Two Helices Against a Patch of Mixed Character: Notes from a Binder Design Run

This site poses a chemical problem because it is neither simply greasy nor simply charged. Leucines, a valine and prolines offer a surface to pack on, glycine leaves little room for error, and between them sit histidines, arginines and an aspartate that want polar or charged partners. A binder has to satisfy both demands at once, from the same few turns of helix.

The target is 5-hydroxyisourate hydrolase from Pleosporomycetidae, an enzyme of urate breakdown, and the binder is a minibinder of 78 residues. Everything here, structures and outcomes alike, comes from computation; nothing was measured in the laboratory.

Target sequence: MSTTETKPPITCHVLDTTVGRPAPSIPVLLTLHNPPPSLSSNPLTFSAQTNSDGRVTSWTPTSPFSASSVENVFQSEEGGEQMWSLRFDTEGYFGGRGVDTFFPEVEVRFRIKECQRGLRGGRREHFHVPVLLGPFGYTTYRGS

Starting binder: SRLERELERLEARARRAVRNAEDLSERDYERLADEVVRPRDRALREAERGPSARIERLIVMFNGLMVVALILIDEANN

Predicted structure:
């Protein structure tokens, strides 16, 4: 059996700096803030949880009636630059470990330019967002 | 001091890990991260005993080594 699943164009990885280990089971919300009007008049949201390796490698639309996948909206030929965000529910993670945190959540806002989405035969880029998470500080960057 | 010697050793290991990433495994980076935890926790406990700019700088340096190790762990699985 061949798999037809491909890596989504947006992935993330949470690692806990206090122990040097993946941060599993963190709820993550991915938002496209400016979807093409033909797809939605409101921001589109997708949810996941970090897995045992602290990664999100697939997304589920939050609307029960949505047919739009991250792949479909990423590849949309409408609209140029896309404005995305990832929101990590970090309070529950540290709270479950008895660790106080300054951050009730962590949100990373980023842009994806039209030329990066593989439209009209162009190069398609992958956007990986690691979050090196501590209870009183974090580091994020565009990973590879 | 003891903390400074541990920092120097771990810095050398991190430098080698960055330079030789193709010869090393995720397990090597995990070991580096593990080895940072104890001396950093010791420095944090020392900082609780009172303000010290020297100890604060050591904590920052250990945190930097943790960041390096975790970046390498992330890259090893991409």
């Amino acid at each position: 059996m061949s798999t037809t699943e491909t890596k989504p164009p947006i992935t993330c990885h949470v690692l806990d700096t206090t122990v040097g280990r993946p941060a599993p089971s963190i709820p993550v919300l991915l938002t496209l803030h400016n979807p093409p009007p033909s797809l939605s008049s409101n921001p589109l949201t997708f949810s996941a949880q970090t897995n045992s390796d602290g990664r999100v490698t697939s997304w589920t639309p939050t609307s029960p009636f949505s047919a739009s996948s991250v792949e479909n909206v990423f590849q949309s030929e409408e609209g140029g630059e896309q404005m995305w965000s990832l929101r990590f529910d970090t309070e529950g993670y540290f709270g479950g470990r008895g660790v106080d945190t300054f951050f009730p959540e962590v949100e990373v806002r980023f842009r994806i330019k039209e030329c990066q989405r593989g439209l009209r035969g162009g190069r398609r880029e992958h956007f990986h967002v690691p979050v090196l998470l501590g209870p009183f500080g974090y580091t994020t960057y565009r990973g590879s | 001091s003891r903390l400074e010697r541990e920092l120097e050793r771990l810095e050398a290991r991190a430098r080698r890990a960055v330079r030789n990433a193709e010869d090393l495994s995720e397990r090597d980076y995990e070991r580096l991260a593990d080895e940072v935890v104890r001396p950093r926790d010791r420095a944090l406990r020392e900082a609780e005993r009172g303000p010290s700019a020297r100890i604060e700088r050591l904590i920052v340096m250990f945190n930097g080594l943790m960041v390096v190790a975790l970046i390498l762990i992330d890259e090893a699985n991409n």

Two binder helices do the work in the starting model. On helix 2, V37 packs against target V19, D34 forms a salt bridge with target R21, and the side chain of R40 hydrogen-bonds to the backbone of target T17 and T18. E26 lies close to target D53, a like charge. On helix 3, L70 packs on target L15, T17, G20 and L132, with M66, V67 and I71 around it. Near the end of that helix, D74 pairs with target R55 and hydrogen-bonds to H13 and H128, and N78 follows in the closing loop. Each trial below altered the working design, meaning the best one so far.

Trial 1 combined R40M, L70T and D74M. R40 held the backbone of target T17 and T18, L70 filled the greasy patch around L15 and L132, and D74 bridged R55 while also touching H13, H128 and P130. The predicted effect was strongly negative, and the working design stayed as it was. The model found no dependable placement for the variant, so there are no new contacts to read. One likely factor is that methionine at 74 has no charge to offer R55.

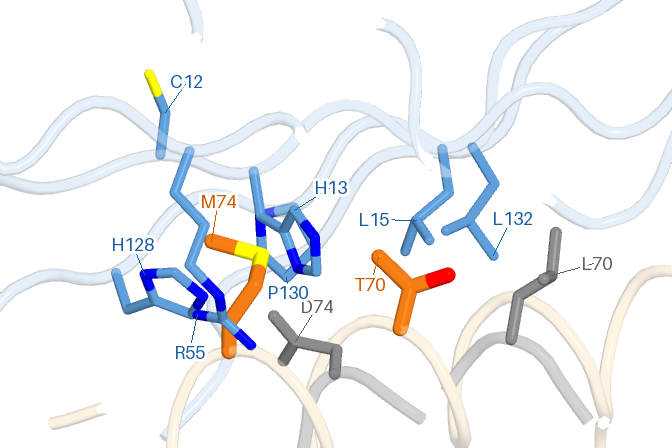
Close-up of D74M and L70T laid onto the earlier design's pose, old side chains gray, new ones orange, and target residues C12, H13, L15, R55, H128, P130 and L132 blue. These views use one predicted model apiece and draw its polar contacts as dashes; a bond that most other predictions lack is treated as absent in the text.

Trial 2 brought I71Y, I73V, D74K and E75Y. I71 packed on target Y141, I73 lay at the edge of L15 and R55, D74 made the polar contacts already described, and E75 just reached S144. Predicted binding was much reduced, and nothing was carried forward. Again no trustworthy pose emerged. Lysine at 74 would set a positive charge near the positive R55, which probably hurt, though four mutations came together.

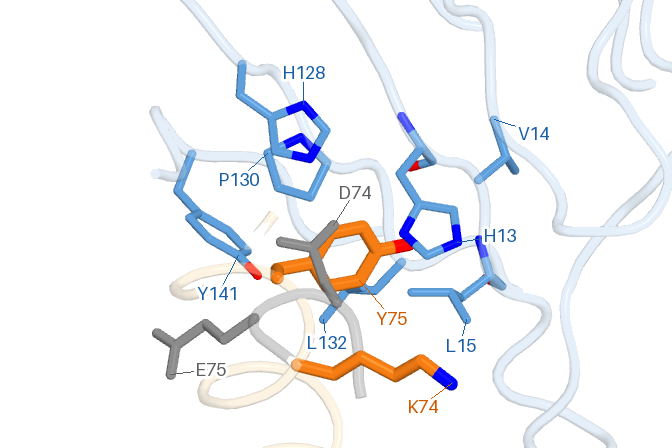
Close-up of D74K and E75Y laid onto the earlier design's pose, with target residues H13, V14, L15, H128, P130, L132 and Y141.

Trial 3 paired V67L with N77G. V67 packed on target L132, while N77, near the end of helix 3, made only marginal contact with D53 and R55. The pair was predicted to be beneficial, and both mutations joined the working design. L67 still packs on L132, and G77 keeps only a light touch on R55. The larger leucine may cover L132 more fully, but the trial cannot separate its effect from that of the glycine.

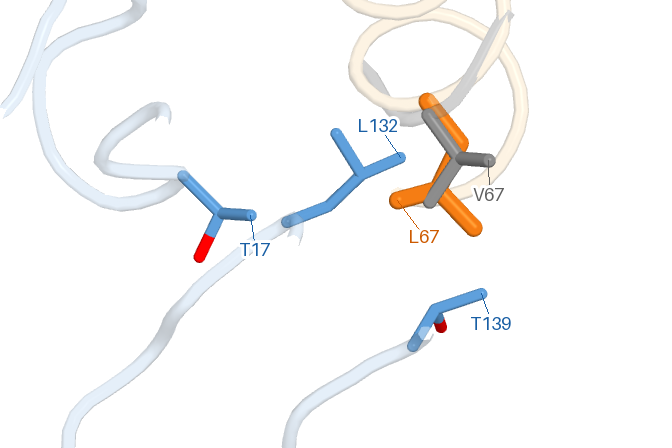
Close-up of V67L, with target residues T17, L132 and T139.

Trial 4 changed A21P, D41N and R42E. A21 sits in the loop before helix 2, and D41 and R42 sit toward that helix's far end; none had a steady contact with the target. The variant scored above the working design and replaced it. The new residues do not touch the target steadily either, so the interface contacts do not explain the predicted gain.

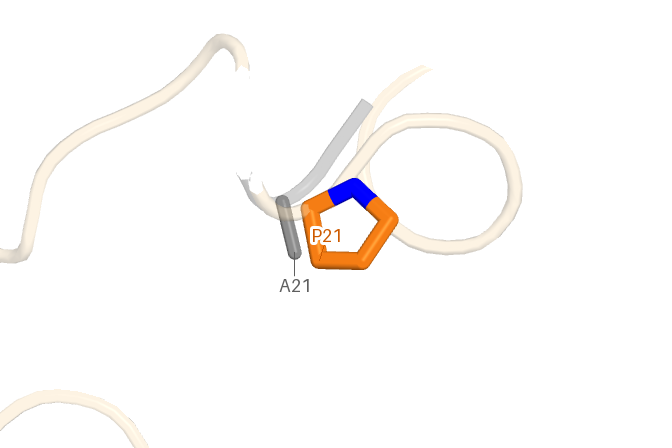
Close-up of A21P, with no target residue near enough to be drawn.

Trial 5 put together R40Y, L70Q and I73F. R40 was still bonded to the backbone of target T17 and T18, L70 was still packed on L15, T17, G20 and L132, and I73 was still peripheral. Predicted affinity fell sharply, and the working design was kept. The model gave no reliable pose. Glutamine places a polar amide where leucine had met greasy neighbours, a plausible part of the loss.

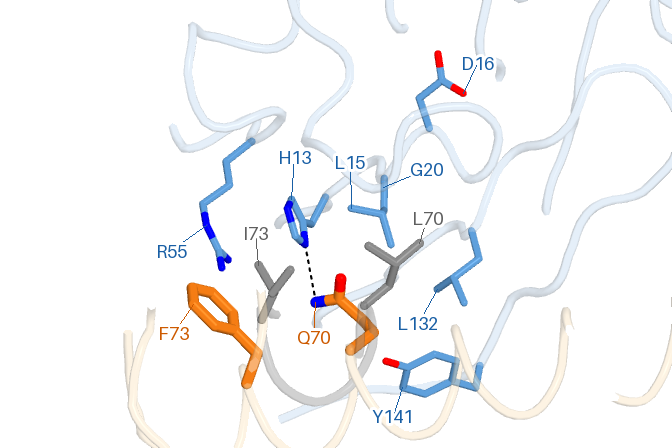
Close-up of L70Q and I73F, with target residues H13, L15, D16, G20, R55, L132 and Y141.

Trial 6 made four changes: V36I, V37A, P39A and G50A. Of the original residues, only V37 had a steady contact, its packing on target V19. The set was predicted to be strongly deleterious and was dropped. A37 now only grazes V19, and the other three positions still have no steady contact. Alanine's smaller side chain probably left V19 poorly covered, though the other mutations may have contributed.

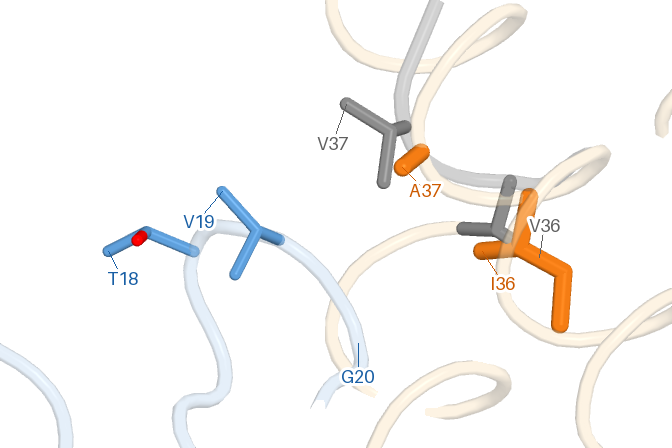
Close-up of V37A and V36I, with target residues T18, V19 and G20.

Trial 7 joined L67M to D74E. L67 packed on target L132, and D74 held its salt bridge with R55 and its hydrogen bonds to H13 and H128. The variant scored far below the working design, which stood unchanged. M67 reached T139 as well as L132. E74 kept a hydrogen bond to H128 and the binder's backbone bond to R55, and it packed on H13, L15 and P130, but the salt bridge with R55 and the hydrogen bond to H13 were gone. Glutamate has the same charge as aspartate, so the extra length is the likelier trouble at 74.

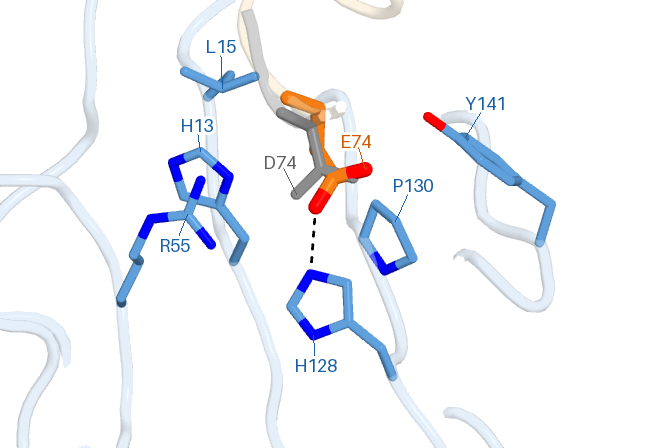
Close-up of D74E, with target residues H13, L15, R55, H128, P130 and Y141.

Trial 8 introduced D34E, R40N and I71L. D34 was bridged to target R21, R40 was bonded to the backbone of T17 and T18, and I71 packed on L132 and Y141. Predicted binding was much reduced, and the mutations were discarded. E34 kept the bridge to R21 and packed on it too, but N40 only brushed T17 and L71 only brushed Y141. The whole pose shifted: M66 and L67 picked up new packing, while L70 lost T17 and G20. Asparagine is shorter than arginine and uncharged, which may be why the T17 and T18 bonds were lost.

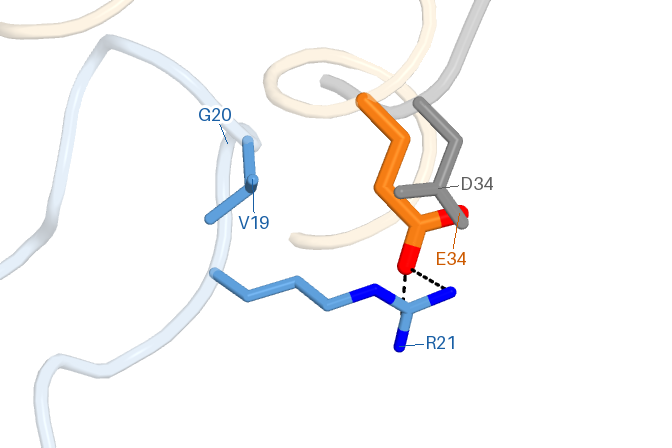
Close-up of D34E, with target residues V19, G20 and R21.

Trial 9 comprised E30R, V36I, A53R and I55L. E30 and V36 lie on helix 2, A53 and I55 early in helix 3, and none of the four had a steady contact with the target. The combination was predicted to be beneficial, and all four mutations entered the working design. R30 now forms a salt bridge with target D53 and packs on P22; the other three still make no steady contact. A positive side chain facing a negative one is the likeliest source of the gain, though the trial does not isolate it.

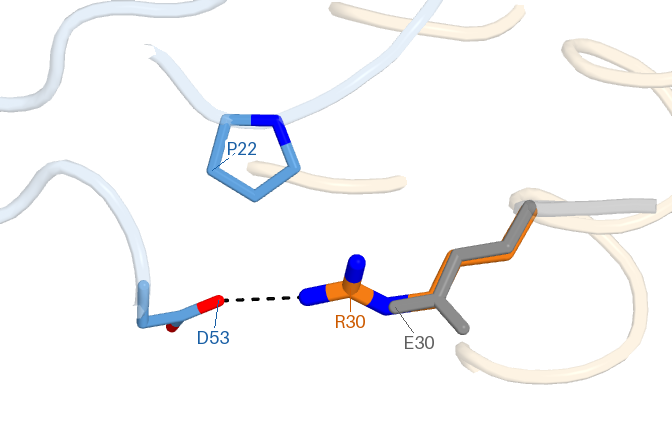
Close-up of E30R, with target residues P22 and D53.

Trial 10 tried E26Q, L70F, D74N and G77L. E26 sat near the like-charged target D53, L70 filled the greasy patch, D74 was paired with R55, and G77 touched R55 only lightly. The predicted effect was strongly negative, and the working design remained. No steady placement came out of the model. Asparagine resembles aspartate in size but lacks the charge that pairs with R55, a probable contributor.

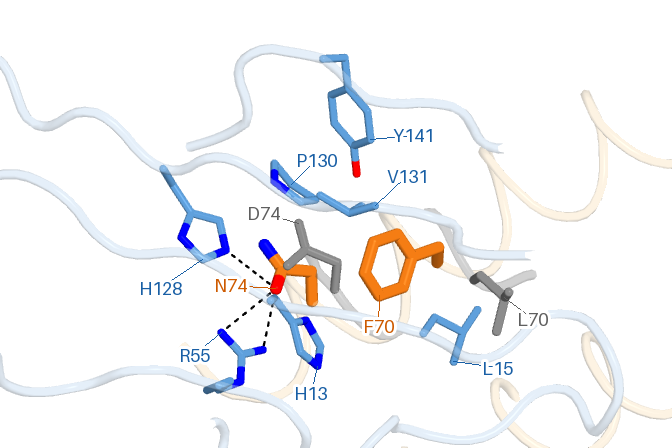
Close-up of L70F and D74N, with target residues H13, L15, R55, H128, P130, V131 and Y141.

Trial 11 coupled L70Y with N78A. L70 packed on target L15, T17, G20 and L132, and the side chain of N78 hydrogen-bonded to R55, H128 and the backbone of S144. Predicted affinity fell by a wide margin, so neither was adopted. The pose could not be trusted. Alanine cannot make the side-chain hydrogen bonds N78 made, and that may account for part of the drop.

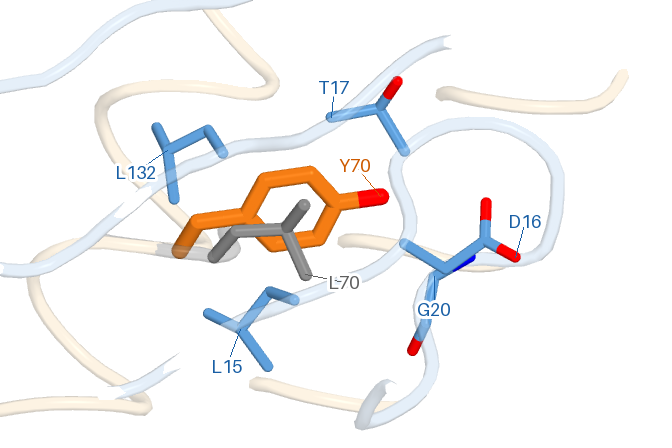
Close-up of L70Y, with target residues L15, D16, T17, G20 and L132.

Trial 12 matched L70F with G77N. L70 had its usual four packing partners, and G77 had only its faint contact with target R55. The pair was predicted to be highly deleterious, and the working design was retained. This time there was an interface to inspect. F70 packed on H13, V14, L15, P130, V131 and L132, but no longer on T17 or G20. Elsewhere R40 lost its bonds to the backbone of T17 and T18, and D74 lost its packing on P130. The bulkier ring probably disturbed its surroundings, so more neighbours did not mean a better prediction.

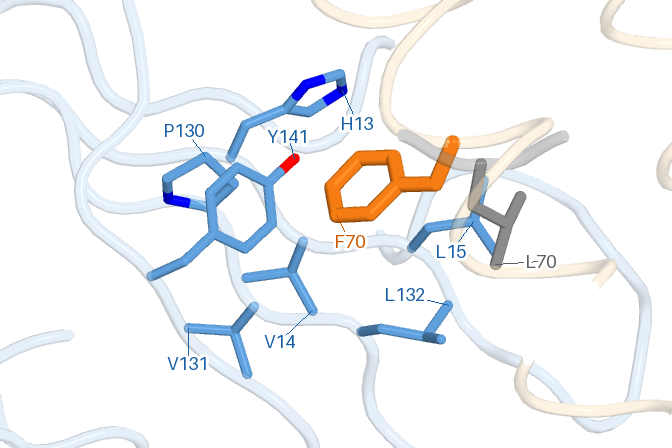
Close-up of L70F, with target residues H13, V14, L15, P130, V131, L132 and Y141.

Trial 13 assembled A33F, V37H and R40Y. A33 packed on target G20, V37 on V19, and R40 held the T17 and T18 backbone. The variant scored far below the working design, which went forward untouched. The model offered no convincing pose. Phenylalanine is much larger than alanine, and there may be no room for it beside G20.

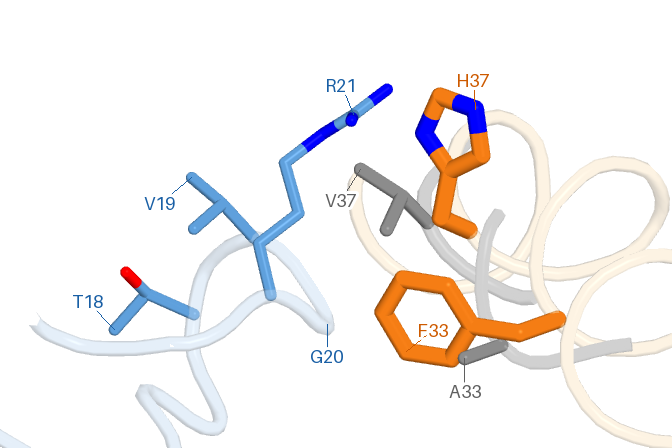
Close-up of V37H and A33F laid onto the earlier design's pose, with target residues T18, V19, G20 and R21.

Trial 14 grouped M66A, L67I, L70V and E75T. M66 packed on target T17 and G20, L67 on L132, and L70 on L15, T17, G20 and L132, while E75 was marginal near S144. Predicted binding was greatly reduced, and the group was rejected. With no dependable pose, the contacts cannot be compared. Alanine at 66 and valine at 70 both remove greasy bulk, which likely weakened the packing.

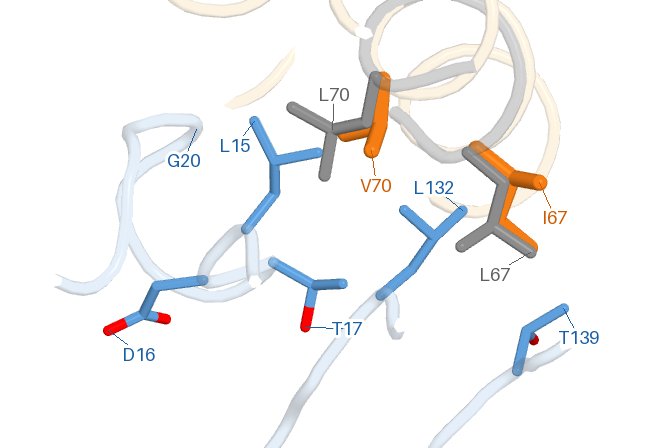
Close-up of L70V and L67I laid onto the earlier design's pose, with target residues L15, D16, T17, G20, L132 and T139.

Trial 15 carried A33K, M66R, D74H and N78D. A33 and M66 both packed near target G20, D74 was paired with R55, and N78 bonded to R55, H128 and the S144 backbone. The set was predicted to be strongly deleterious, and the working design held. No firm pose was found. Histidine at 74 gives up the negative charge that had met R55, one probable cause among four mutations.

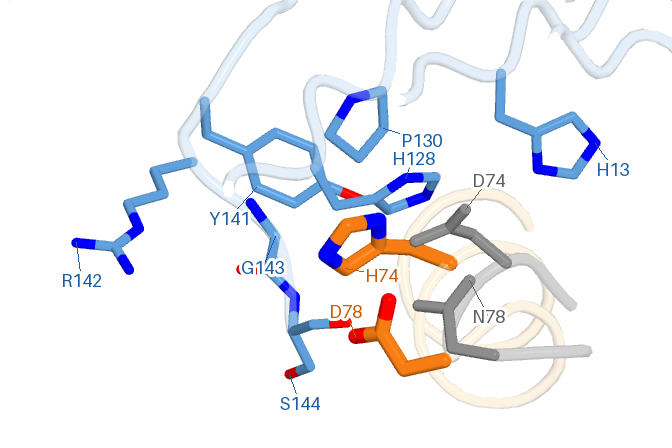
Close-up of D74H and N78D laid onto the earlier design's pose, with target residues H13, H128, P130, Y141, R142, G143 and S144.

Trial 16 contained E26M, R30D, L70V and D74Y. E26 was near target D53, R30 was bridged to D53 and packed on P22, and L70 and D74 had their familiar partners. Predicted affinity dropped steeply, and no mutation was kept. The model did not commit to a pose. Aspartate at 30 would put a negative charge near D53 in place of a positive one, a likely handicap.

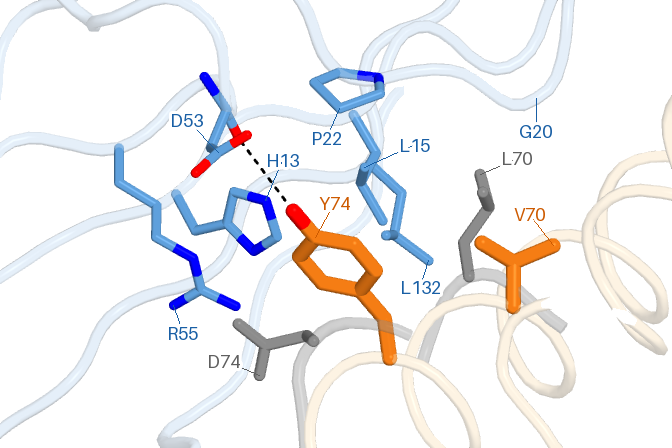
Close-up of D74Y and L70V, with target residues H13, L15, G20, P22, D53, R55 and L132.

The overall best is therefore the design that came out of trial 9, carrying the mutations of trials 3, 4 and 9. It is predicted to be far better than the starting binder, with a confident modelled interface.

Final binder: SRLERELERLEARARRAVRNPEDLSERDYRRLADEIVRPRNEALREAERGPSRRLERLIVMFNGLMLVALILIDEAGN

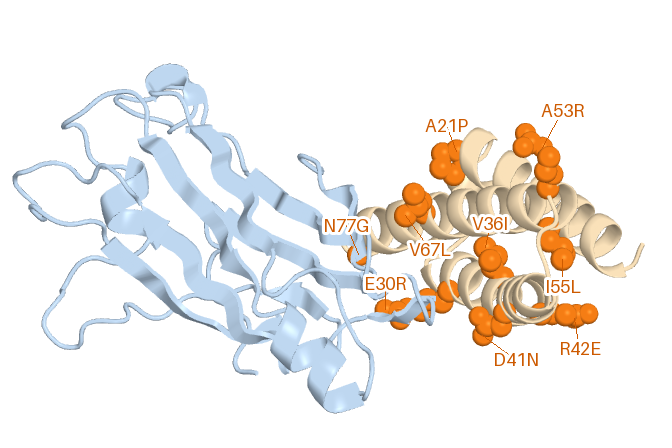
The whole final complex, target pale blue and binder pale orange, with the side chains that differ from the start shown as orange spheres.

What does this target want from a binder? The predictions favor a leucine at 70, packed on target L15, T17, G20 and L132. Smaller, polar and aromatic replacements all came out far worse, though always in company. They favor an aspartate at 74 for R55, H13 and H128: losing the charge, reversing it or lengthening the side chain each coincided with a large predicted loss. N78 beside it appears worth keeping for its hydrogen bonds.

On helix 2, they favor arginine at 40 for the T17 and T18 backbone, a compact greasy residue such as valine at 37 for V19, and an acid at 34 for R21. Small alanine at 33 suits the space by G20. Arginine at 30 answers D53, while the nearby like charge of E26 remains an open question, since its replacements arrived only in crowded trials. Around L70, methionine at 66, leucine at 67 and isoleucine at 71 complete the packing.

What to avoid, on these predictions, is bulk beside G20, a positive charge facing R55, a negative one added near D53, and trading the polar anchors for extra greasy contact. Because most mutations were tried in groups, these are preferences to test one at a time, not settled rules.